Designing a minibinder against a bacterial CBS-domain protein

The target is a bacterial putative transcriptional regulator with C-terminal CBS domains.

Target sequence, possibly a single domain: MSIAFEKLKARLLANPKVKAEYDALAPEFEIAAELLRARLRAGLSQAELAARMGTSQSTIARLENGQTLPSTKTLLRFAEATGSKMHVRLSAA

Starting binder sequence: MDYEKIEKLFEEVLSEENKEEFEKKKDKLEELIEENIETLPPSELAKIVEIIFLAGILEYHLENQ

Folding the sequences together gives this model.
């Protein structure tokens, strides 16, 4: 992450209202980050992944940008298409 | 409207495979965020934090290809 982006992120999270909104969406954001990492690890473009999954590039973009919560079925298809294995864990707070 | 411009540019960033083009689009994204940071509601600013985080994942990937 660039120095400018680090500073912007720190400024945004310093606002308690922003932090509260971010924390409320953290699980969805974590899923998006894992989906992006999986595609990058597989060496696939969004278009190539979309073709493997039988969907559109715009659907991949929405899944990876954290704006859409995927179904479990979608997660399994994404994992298969990227050569990934899905593991789910709920940990004590 | 201004959040939609940020989101649209971020979608272009996410699809980028070339490091130099990524850096150009990232710079434009940084400028656009700075121009709007004081006027957007907290719910949209929280999404921008995620945009920044995801862009960092892609940046690391492009640097380590």
């Amino acid at each position: 992450m660039s120095i400018a982006f680090e500073k912007l992120k720190a400024r945004l999270l310093a606002n308690p209202k922003v932090k509260a909104e971010y924390d409320a969406l953290a699980p969805e954001f974590e899923i998006a980050a894992e989906l992006l990492r999986a595609r990058l690890r597989a060496g696939l473009s969004q278009a190539e992944l979309a073709a493997r999954m039988g969907t559109s590039q715009s659907t991949i973009a929405r899944l990876e940008n954290g704006q859409t919560l995927p179904s479990t079925k979608t997660l399994l298809r994404f994992a298969e298409a990227t050569g990934s294995k899905m593991h789910v864990r709920l940990s004590a707070a | 409207m201004d959040y939609e411009k940020i989101e649209k540019l971020f979608e272009e960033v996410l699809s980028e495979e070339n490091k130099e083009e990524f850096e150009k689009k990232k710079d434009k994204l940084e400028e656009l965020i700075e121009e709007n940071i004081e006027t957007l509601p907290p719910s949209e600013l929280a999404k921008i934090v995620e945009i920044i985080f995801l862009a960092g994942i892609l940046e690391y990937h492009l640097e380590n290809q």

All structures and effects on binding are computed predictions, plausible estimates rather than measurements.

1. The first mutant makes three substitutions in the binder: p.Ser15Ala, p.Ile48Val and p.His61Ser. The original residues respectively graze target Gln46 and Gln57, rest on target Leu12, and meet target Leu40. The predicted effect is neutral for binding. Each smaller replacement keeps the same partners, suggesting some freedom in size. The starting design is retained.

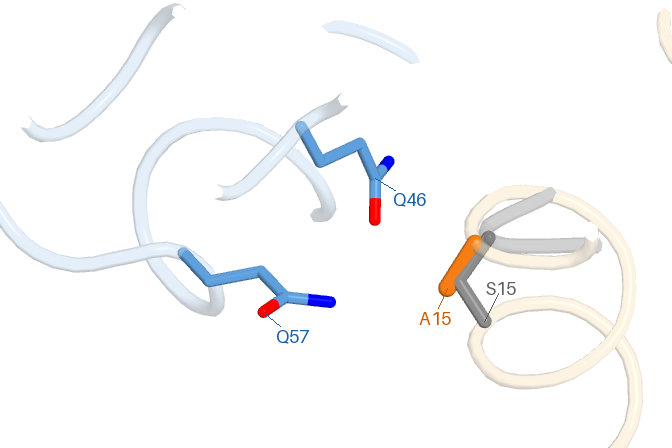
Binder p.Ser15Ala beside target Gln46 and Gln57, with the old side chain gray, the new one orange and target residues blue. Here and below, any dashes link polar atoms that lie close in one sampled model; some don't hold up in repeat predictions, and the text doesn't count them.

2. The substitutions p.Ser43Glu, p.Glu50Tyr and p.Ala55Tyr lie in binder helix 3, where Glu50 contacts target Phe29, while Ser43 and Ala55 skim target Glu21 and Phe5. The prediction is a worse binder, and the mutant is dropped. Binder Tyr50 hydrogen-bonds to the target backbone at Tyr22 and Ala26, and Tyr55 settles against target Phe5. However, binder Ile48 loses target Leu12 and Ile52 loses target Lys9, so the added bulk may unseat the helix.

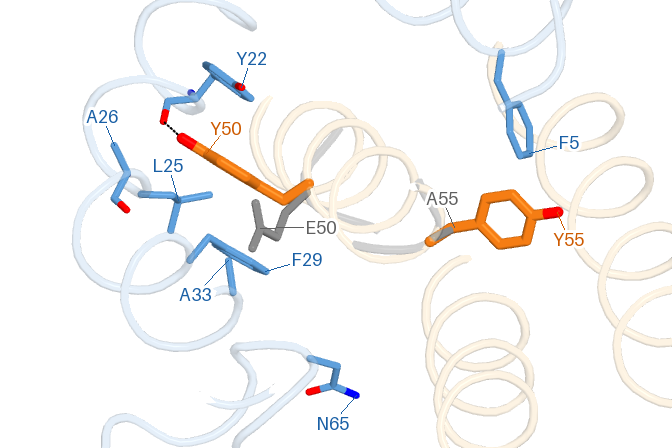
Binder p.Glu50Tyr and p.Ala55Tyr with target Phe5, Tyr22, Ala26 and Phe29.

3. The pair p.Ile52Trp and p.Leu54Tyr replaces an isoleucine lying against target Phe5, Leu8 and Lys9, and a leucine against target Ala33, Leu36 and Asn65. The modelled association seems to deteriorate sharply, and neither is kept. Binder Trp52 shifts to target Met1, Phe5 and Glu6, while Tyr54 hydrogen-bonds to the backbone of target Phe29. Binder Lys26 and Leu29 lose target Phe5, perhaps because the larger rings wedge the surfaces apart.

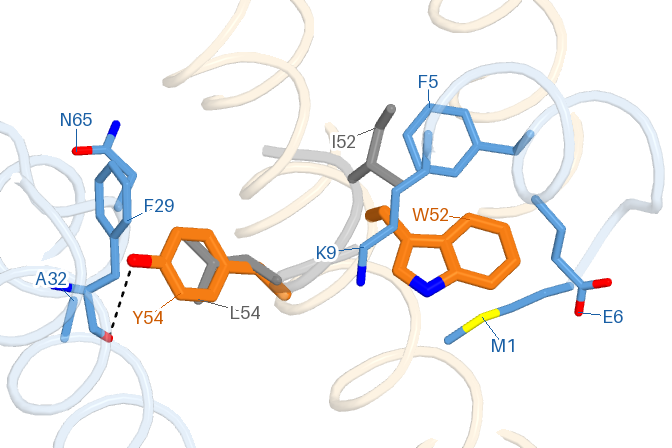
Binder p.Ile52Trp and p.Leu54Tyr with target Met1, Phe5, Phe29 and Asn65.

4. In p.Phe53Tyr and p.Ile57Val, both original residues touch target Ala33, and the isoleucine also reaches target Leu36 and Arg37. The computed effect is neutral for binding, so the starting design stays. Binder Tyr53 adds a hydrogen bond to target Arg37, while Val57 gives up target Ala33. These small changes may offset each other.

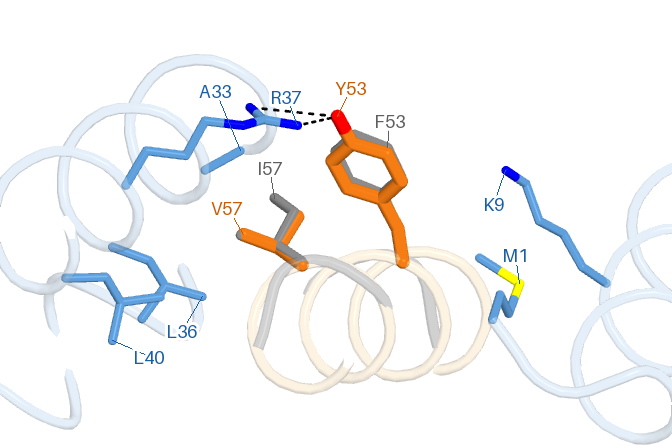
Binder p.Phe53Tyr and p.Ile57Val with target Ala33, Leu36 and Arg37.

5. This mutant combines p.Leu29Lys, p.Pro42Ala and p.Leu58Asp. The two leucines cover target Phe5 and Leu40 respectively, and the proline meets target Lys17 and Val18. A much worse binder is predicted, and it is discarded. Binder Ala42 keeps the proline's partners, but Lys29 and Asp58 scarcely reach the target, and binder Leu14 loses its backbone hydrogen bond to target Arg39. Placing charges opposite nonpolar side chains is a likely cost.

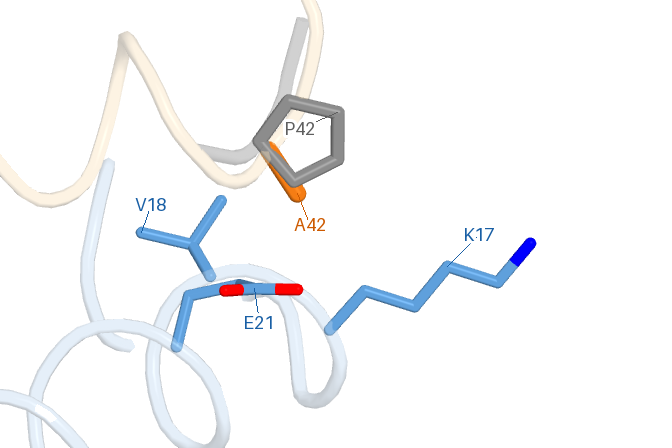
Binder p.Pro42Ala with target Lys17, Val18 and Glu21.

6. Next come p.Leu14Tyr, p.Leu54Pro and p.His61Ile. Both leucines contact the patch around target Leu36 and Asn65, and the histidine lies on target Leu40. Predicted association deteriorates greatly, and the mutant is set aside. Its placement on the target is too uncertain for contacts to be read. Proline lacks a backbone amide hydrogen and may disrupt helix 3 here, although the other substitutions could contribute.

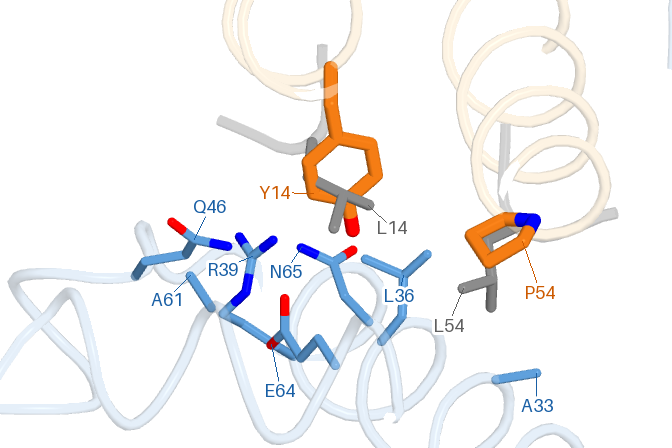
Binder p.Leu14Tyr and p.Leu54Pro with target Leu36, Arg39, Glu64 and Asn65.

7. The substitutions p.Glu50His and p.Phe53Asp replace residues resting on target Phe29 and Ala33 respectively. The predicted effect is favorable for binding. Binder His50 nestles among target Tyr22, Leu25, Ala26 and Phe29 and hydrogen-bonds to that tyrosine's backbone. Binder Asp53 forms a salt bridge with target Lys9 and a hydrogen bond with target Tyr22. Better-matched polar partners probably help, though neither substitution is tested alone. This mutant becomes the best design so far and the basis for further changes.

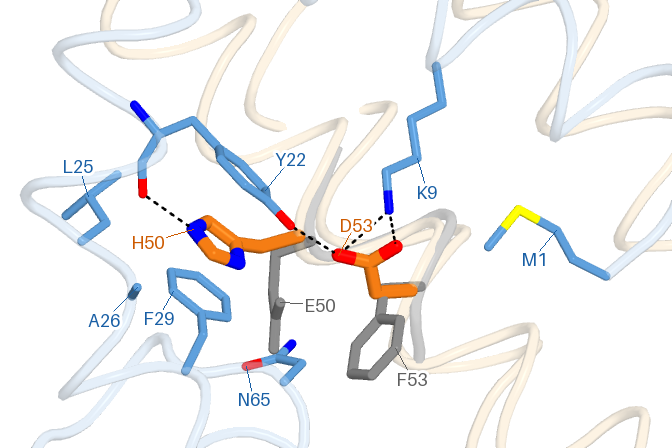
Binder p.Glu50His and p.Phe53Asp with target Lys9, Tyr22, Leu25 and Phe29.

8. On this background, p.Glu7Arg and p.Leu54Lys replace a glutamate touching target Gln67 and a leucine now surrounded by target Phe29, Ala32, Ala33, Leu36 and Asn65. A worse binder is expected, and both are dropped. Binder Arg7 hydrogen-bonds to target Gln67, but binder Glu11 loses its own bond there, and Lys54 trades target Phe29 for Glu64. A charge in this largely nonpolar site may be costly.

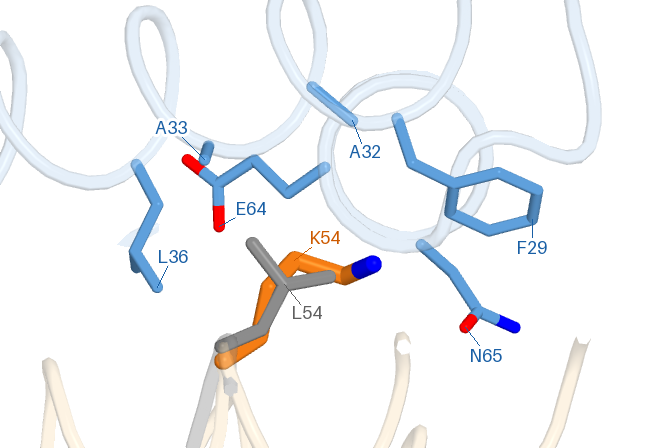
Binder p.Leu54Lys with target Phe29, Ala33, Leu36 and Glu64.

9. The pair p.Phe10Tyr and p.Leu54Phe alters a ring lying on target Asn65 and the same enclosed leucine. The computed association seems to deteriorate, so neither is adopted. Binder Tyr10 and Phe54 keep the old partners, with Phe54 adding target Glu64, but binder Glu11 and Lys47 lose contacts. A ring at position 54 may fit only at the expense of other residues.

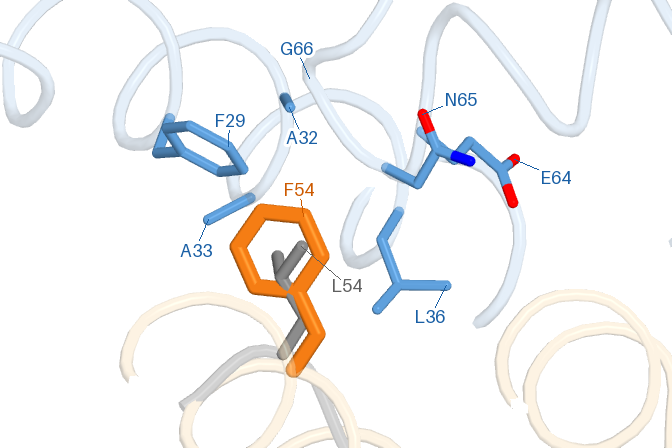
Binder p.Leu54Phe with target Phe29, Leu36, Glu64 and Asn65.

10. This mutant carries p.Tyr3Phe, p.Glu7Val and p.Lys26Ala. The tyrosine has no consistent target partner, the glutamate meets target Gln67, and the lysine meets target Phe5. The modelled effect is neutral for binding, leaving the best design so far unchanged. Binder Phe3 remains unengaged, while Val7 and Ala26 preserve their contacts, which apparently need no charge.

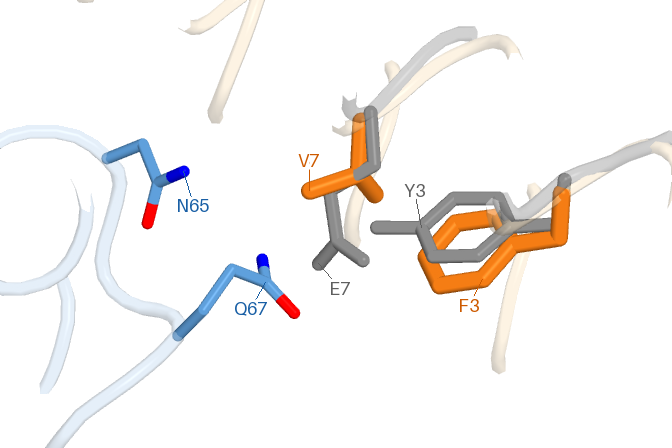
Binder p.Glu7Val and p.Tyr3Phe with target Asn65 and Gln67.

11. In p.Ile33Tyr and p.Glu59Gln, the original isoleucine contacts target Leu8, and the glutamate hydrogen-bonds to the target backbone at Met1 and Ser2. The prediction is a worse binder, which is not kept. Binder Tyr33 still meets target Leu8, but Gln59 disengages and binder Leu29 loses target Phe5. Either crowding along helix 2 or the lost hydrogen bonds might contribute.

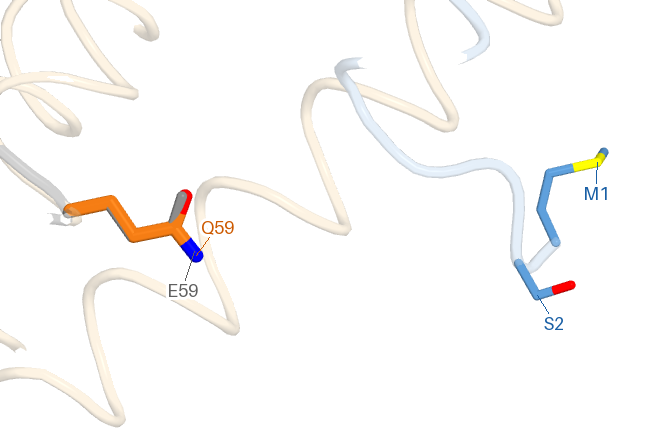
Binder p.Glu59Gln with target Met1 and Ser2.

12. The substitutions p.Ser43Lys and p.Glu59Asp change a serine grazing target Glu21 and Leu25, and the glutamate bonded to the target's first two residues. Predicted association seems to hold, and the best design so far stands. Binder Lys43 lies more fully against both of the serine's neighbors, whereas the shorter Asp59 hardly reaches its partners. The changes may balance, or both may matter little.

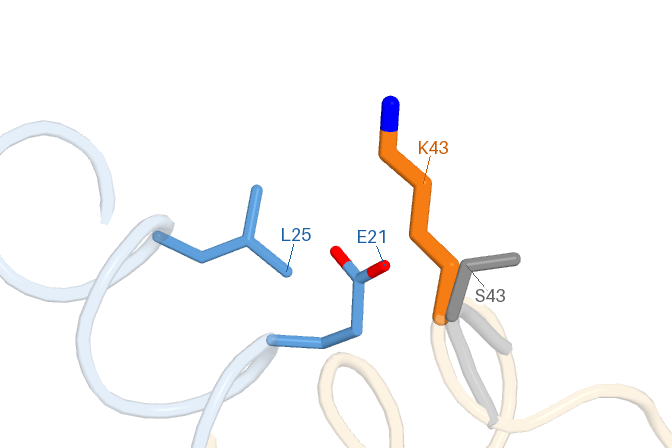
Binder p.Ser43Lys with target Glu21 and Leu25.

13. Here p.Glu11Val and p.Glu17Arg accompany p.Leu54Ile. Binder Glu11 touches target Ala61 and hydrogen-bonds to target Gln67, loop residue Glu17 brushes target Ser45, and Leu54 fills the site around target Ala33. The expected effect is neutral for binding, and none is retained. Binder Val11 makes only glancing contact, Arg17 leans on target Ser45, and Ile54 keeps just target Phe29. Isoleucine may be tolerated because it preserves leucine's size and aliphatic character.

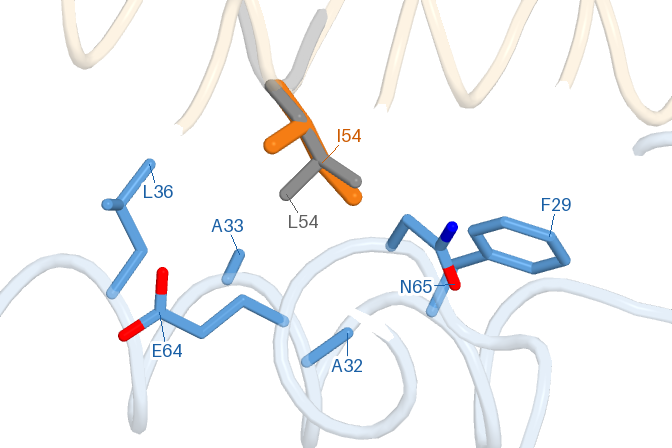
Binder p.Leu54Ile with target Phe29, Ala32, Ala33 and Leu36.

14. The pair p.Ser15Ala and p.Glu59Gly trims the serine near target Gln46 and Gln57 and removes the side chain bonded to target Met1 and Ser2. Essentially no change in binding is predicted, and neither is carried forward. Binder Ala15 stays peripheral and Gly59 has no lasting contact. The glutamate's bonds thus look dispensable, which indirectly implicates binder Tyr33 in mutant 11.

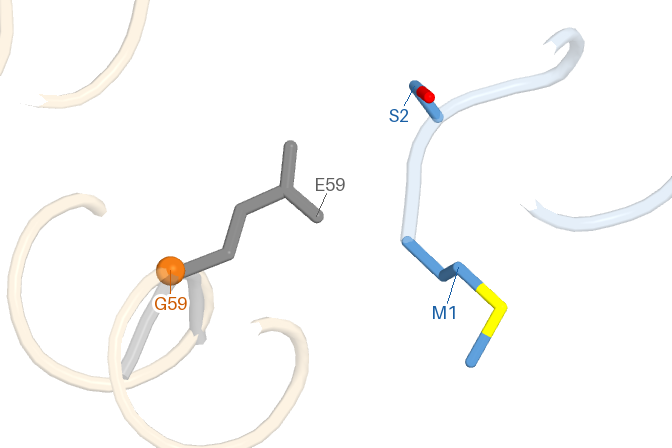
Binder p.Glu59Gly with target Met1 and Ser2.

15. Along helix 3, p.Lys47Glu, p.Ile57Glu and p.Leu58Ile replace a lysine on target Phe29, an isoleucine on target Ala33, Leu36 and Arg37, and a leucine on target Leu40. The modelled association seems to hold, so the best design so far remains. Binder Glu47 largely withdraws, Ile58 moves to target Leu36, and Glu57 forms a salt bridge with target Arg37. That charge pair may compensate for lost packing.

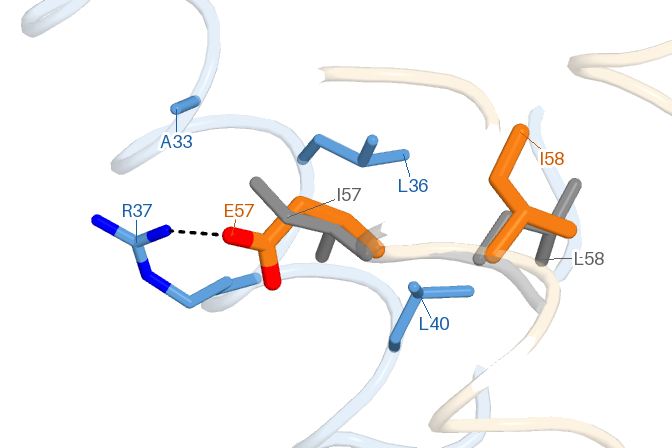
Binder p.Ile57Glu and p.Leu58Ile with target Leu36, Arg37 and Leu40.

16. The substitutions p.Glu11Leu, p.Glu30Leu and p.Asp53Asn remove three acids, bonded respectively to target Gln67, to target Ser2, and to target Lys9 and Tyr22. The computed effect is neutral for binding, and the mutant is not adopted. Binder Leu11 rests on target Ala61 and Asn65, and Leu30 on target Phe5. Binder Asn53 hydrogen-bonds to both of the aspartate's partners, suggesting that a neutral polar group can serve there.

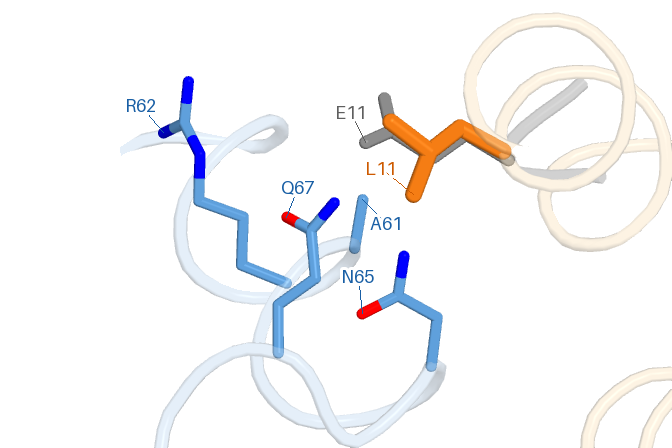
Binder p.Glu11Leu with target Ala61, Asn65 and Gln67.

17. In p.Glu7Ile and p.Lys26Glu, the outgoing residues touch target Gln67 and Phe5 respectively. The prediction is no appreciable change in binding, and neither is kept. Both contacts persist despite one charge being removed and the other reversed, so these binder positions appear permissive.

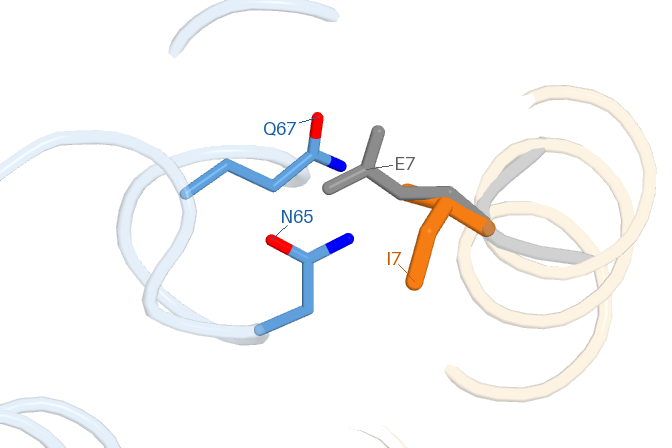
Binder p.Glu7Ile with target Asn65 and Gln67.

18. This mutant joins p.Ala46Gly, p.Val49Gly and p.Asp53Glu. The alanine meets target Glu21 and Tyr22, the valine sits among target Lys9, Leu12, Leu13 and Tyr22, and the aspartate bonds to target Lys9 and Tyr22. The computed association seems to hold, and the best design so far is retained. Both glycines lose most of their contact, while binder Glu53 preserves the salt bridge. The contacts do not readily explain why the lost packing costs so little.

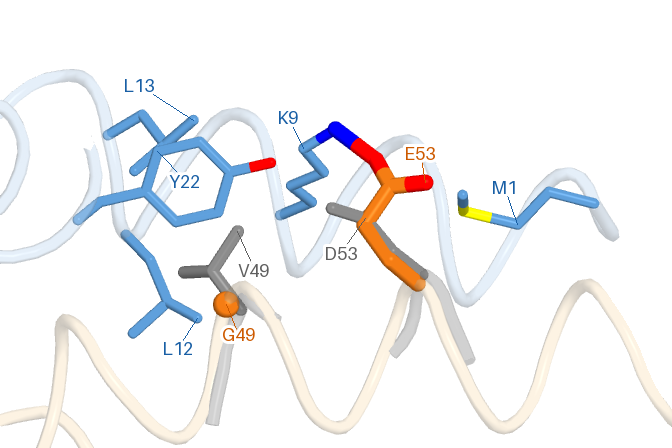
Binder p.Val49Gly and p.Asp53Glu with target Lys9, Leu12, Leu13 and Tyr22.

19. The substitutions p.Glu11Asn, p.Lys26Ala and p.Val49Pro replace the glutamate at target Ala61 and Gln67, the lysine on target Phe5, and the valine among target Lys9, Leu12, Leu13 and Tyr22. The predicted effect is favorable for binding, and all three are kept. Binder Ala26 and Pro49 retain the old partners, while Asn11 and Glu7 now hydrogen-bond to target Asn65. Binder Lys47 gains a hydrogen bond to target Gln67, although Asp53 loses its bond to target Tyr22. The rearranged polar network may explain the gain, but no single substitution can be credited.

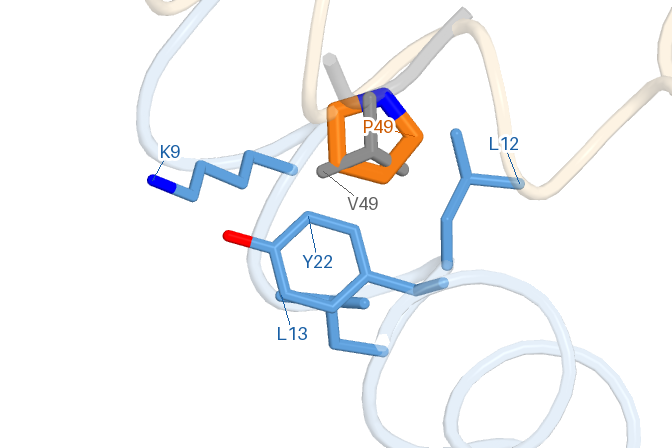
Binder p.Val49Pro with target Lys9, Leu12, Leu13 and Tyr22.

The best design overall is mutant 19, which carries p.Glu11Asn, p.Lys26Ala, p.Val49Pro, p.Glu50His and p.Phe53Asp. It is predicted to bind better than the starting design, and its interface is modelled with confidence.

Final binder sequence: MDYEKIEKLFNEVLSEENKEEFEKKADKLEELIEENIETLPPSELAKIPHIIDLAGILEYHLENQ

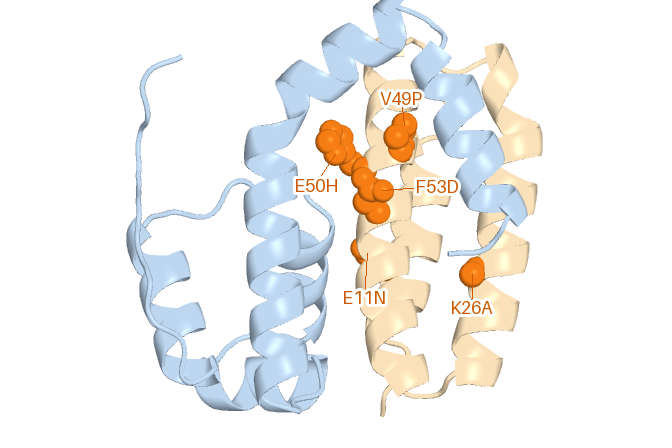
The final complex, with the target pale blue, the binder pale orange and side chains that differ from the start as orange spheres.

The predictions favor a binder whose helix 3 carries most of the interface. They favor histidine at binder position 50, between target Tyr22 and Phe29, together with a polar partner for target Lys9 at position 53, where aspartate, asparagine and glutamate all appear workable. Around these, medium-sized aliphatic residues seem best kept: binder Ile52 on target Phe5 and Leu8, leucine or isoleucine at 54 by target Phe29, and either at 58 near target Leu36 and Leu40. On the flanks, the favored design sets binder Leu29 and Ile33 against target Phe5 and Leu8, and binder Leu14 against target Leu36. It also offers target Asn65 a hydrogen bond from binder Asn11, a residue tested only alongside Ala26 and Pro49.

Binder positions 15, 26 and 59 appear forgiving. The predictions disfavor mutants with an aromatic ring, lysine or proline at 54, large rings at 33, 52 or 55, or charges at 29 and 58, although each of these warnings is inferred from substitutions made in combination.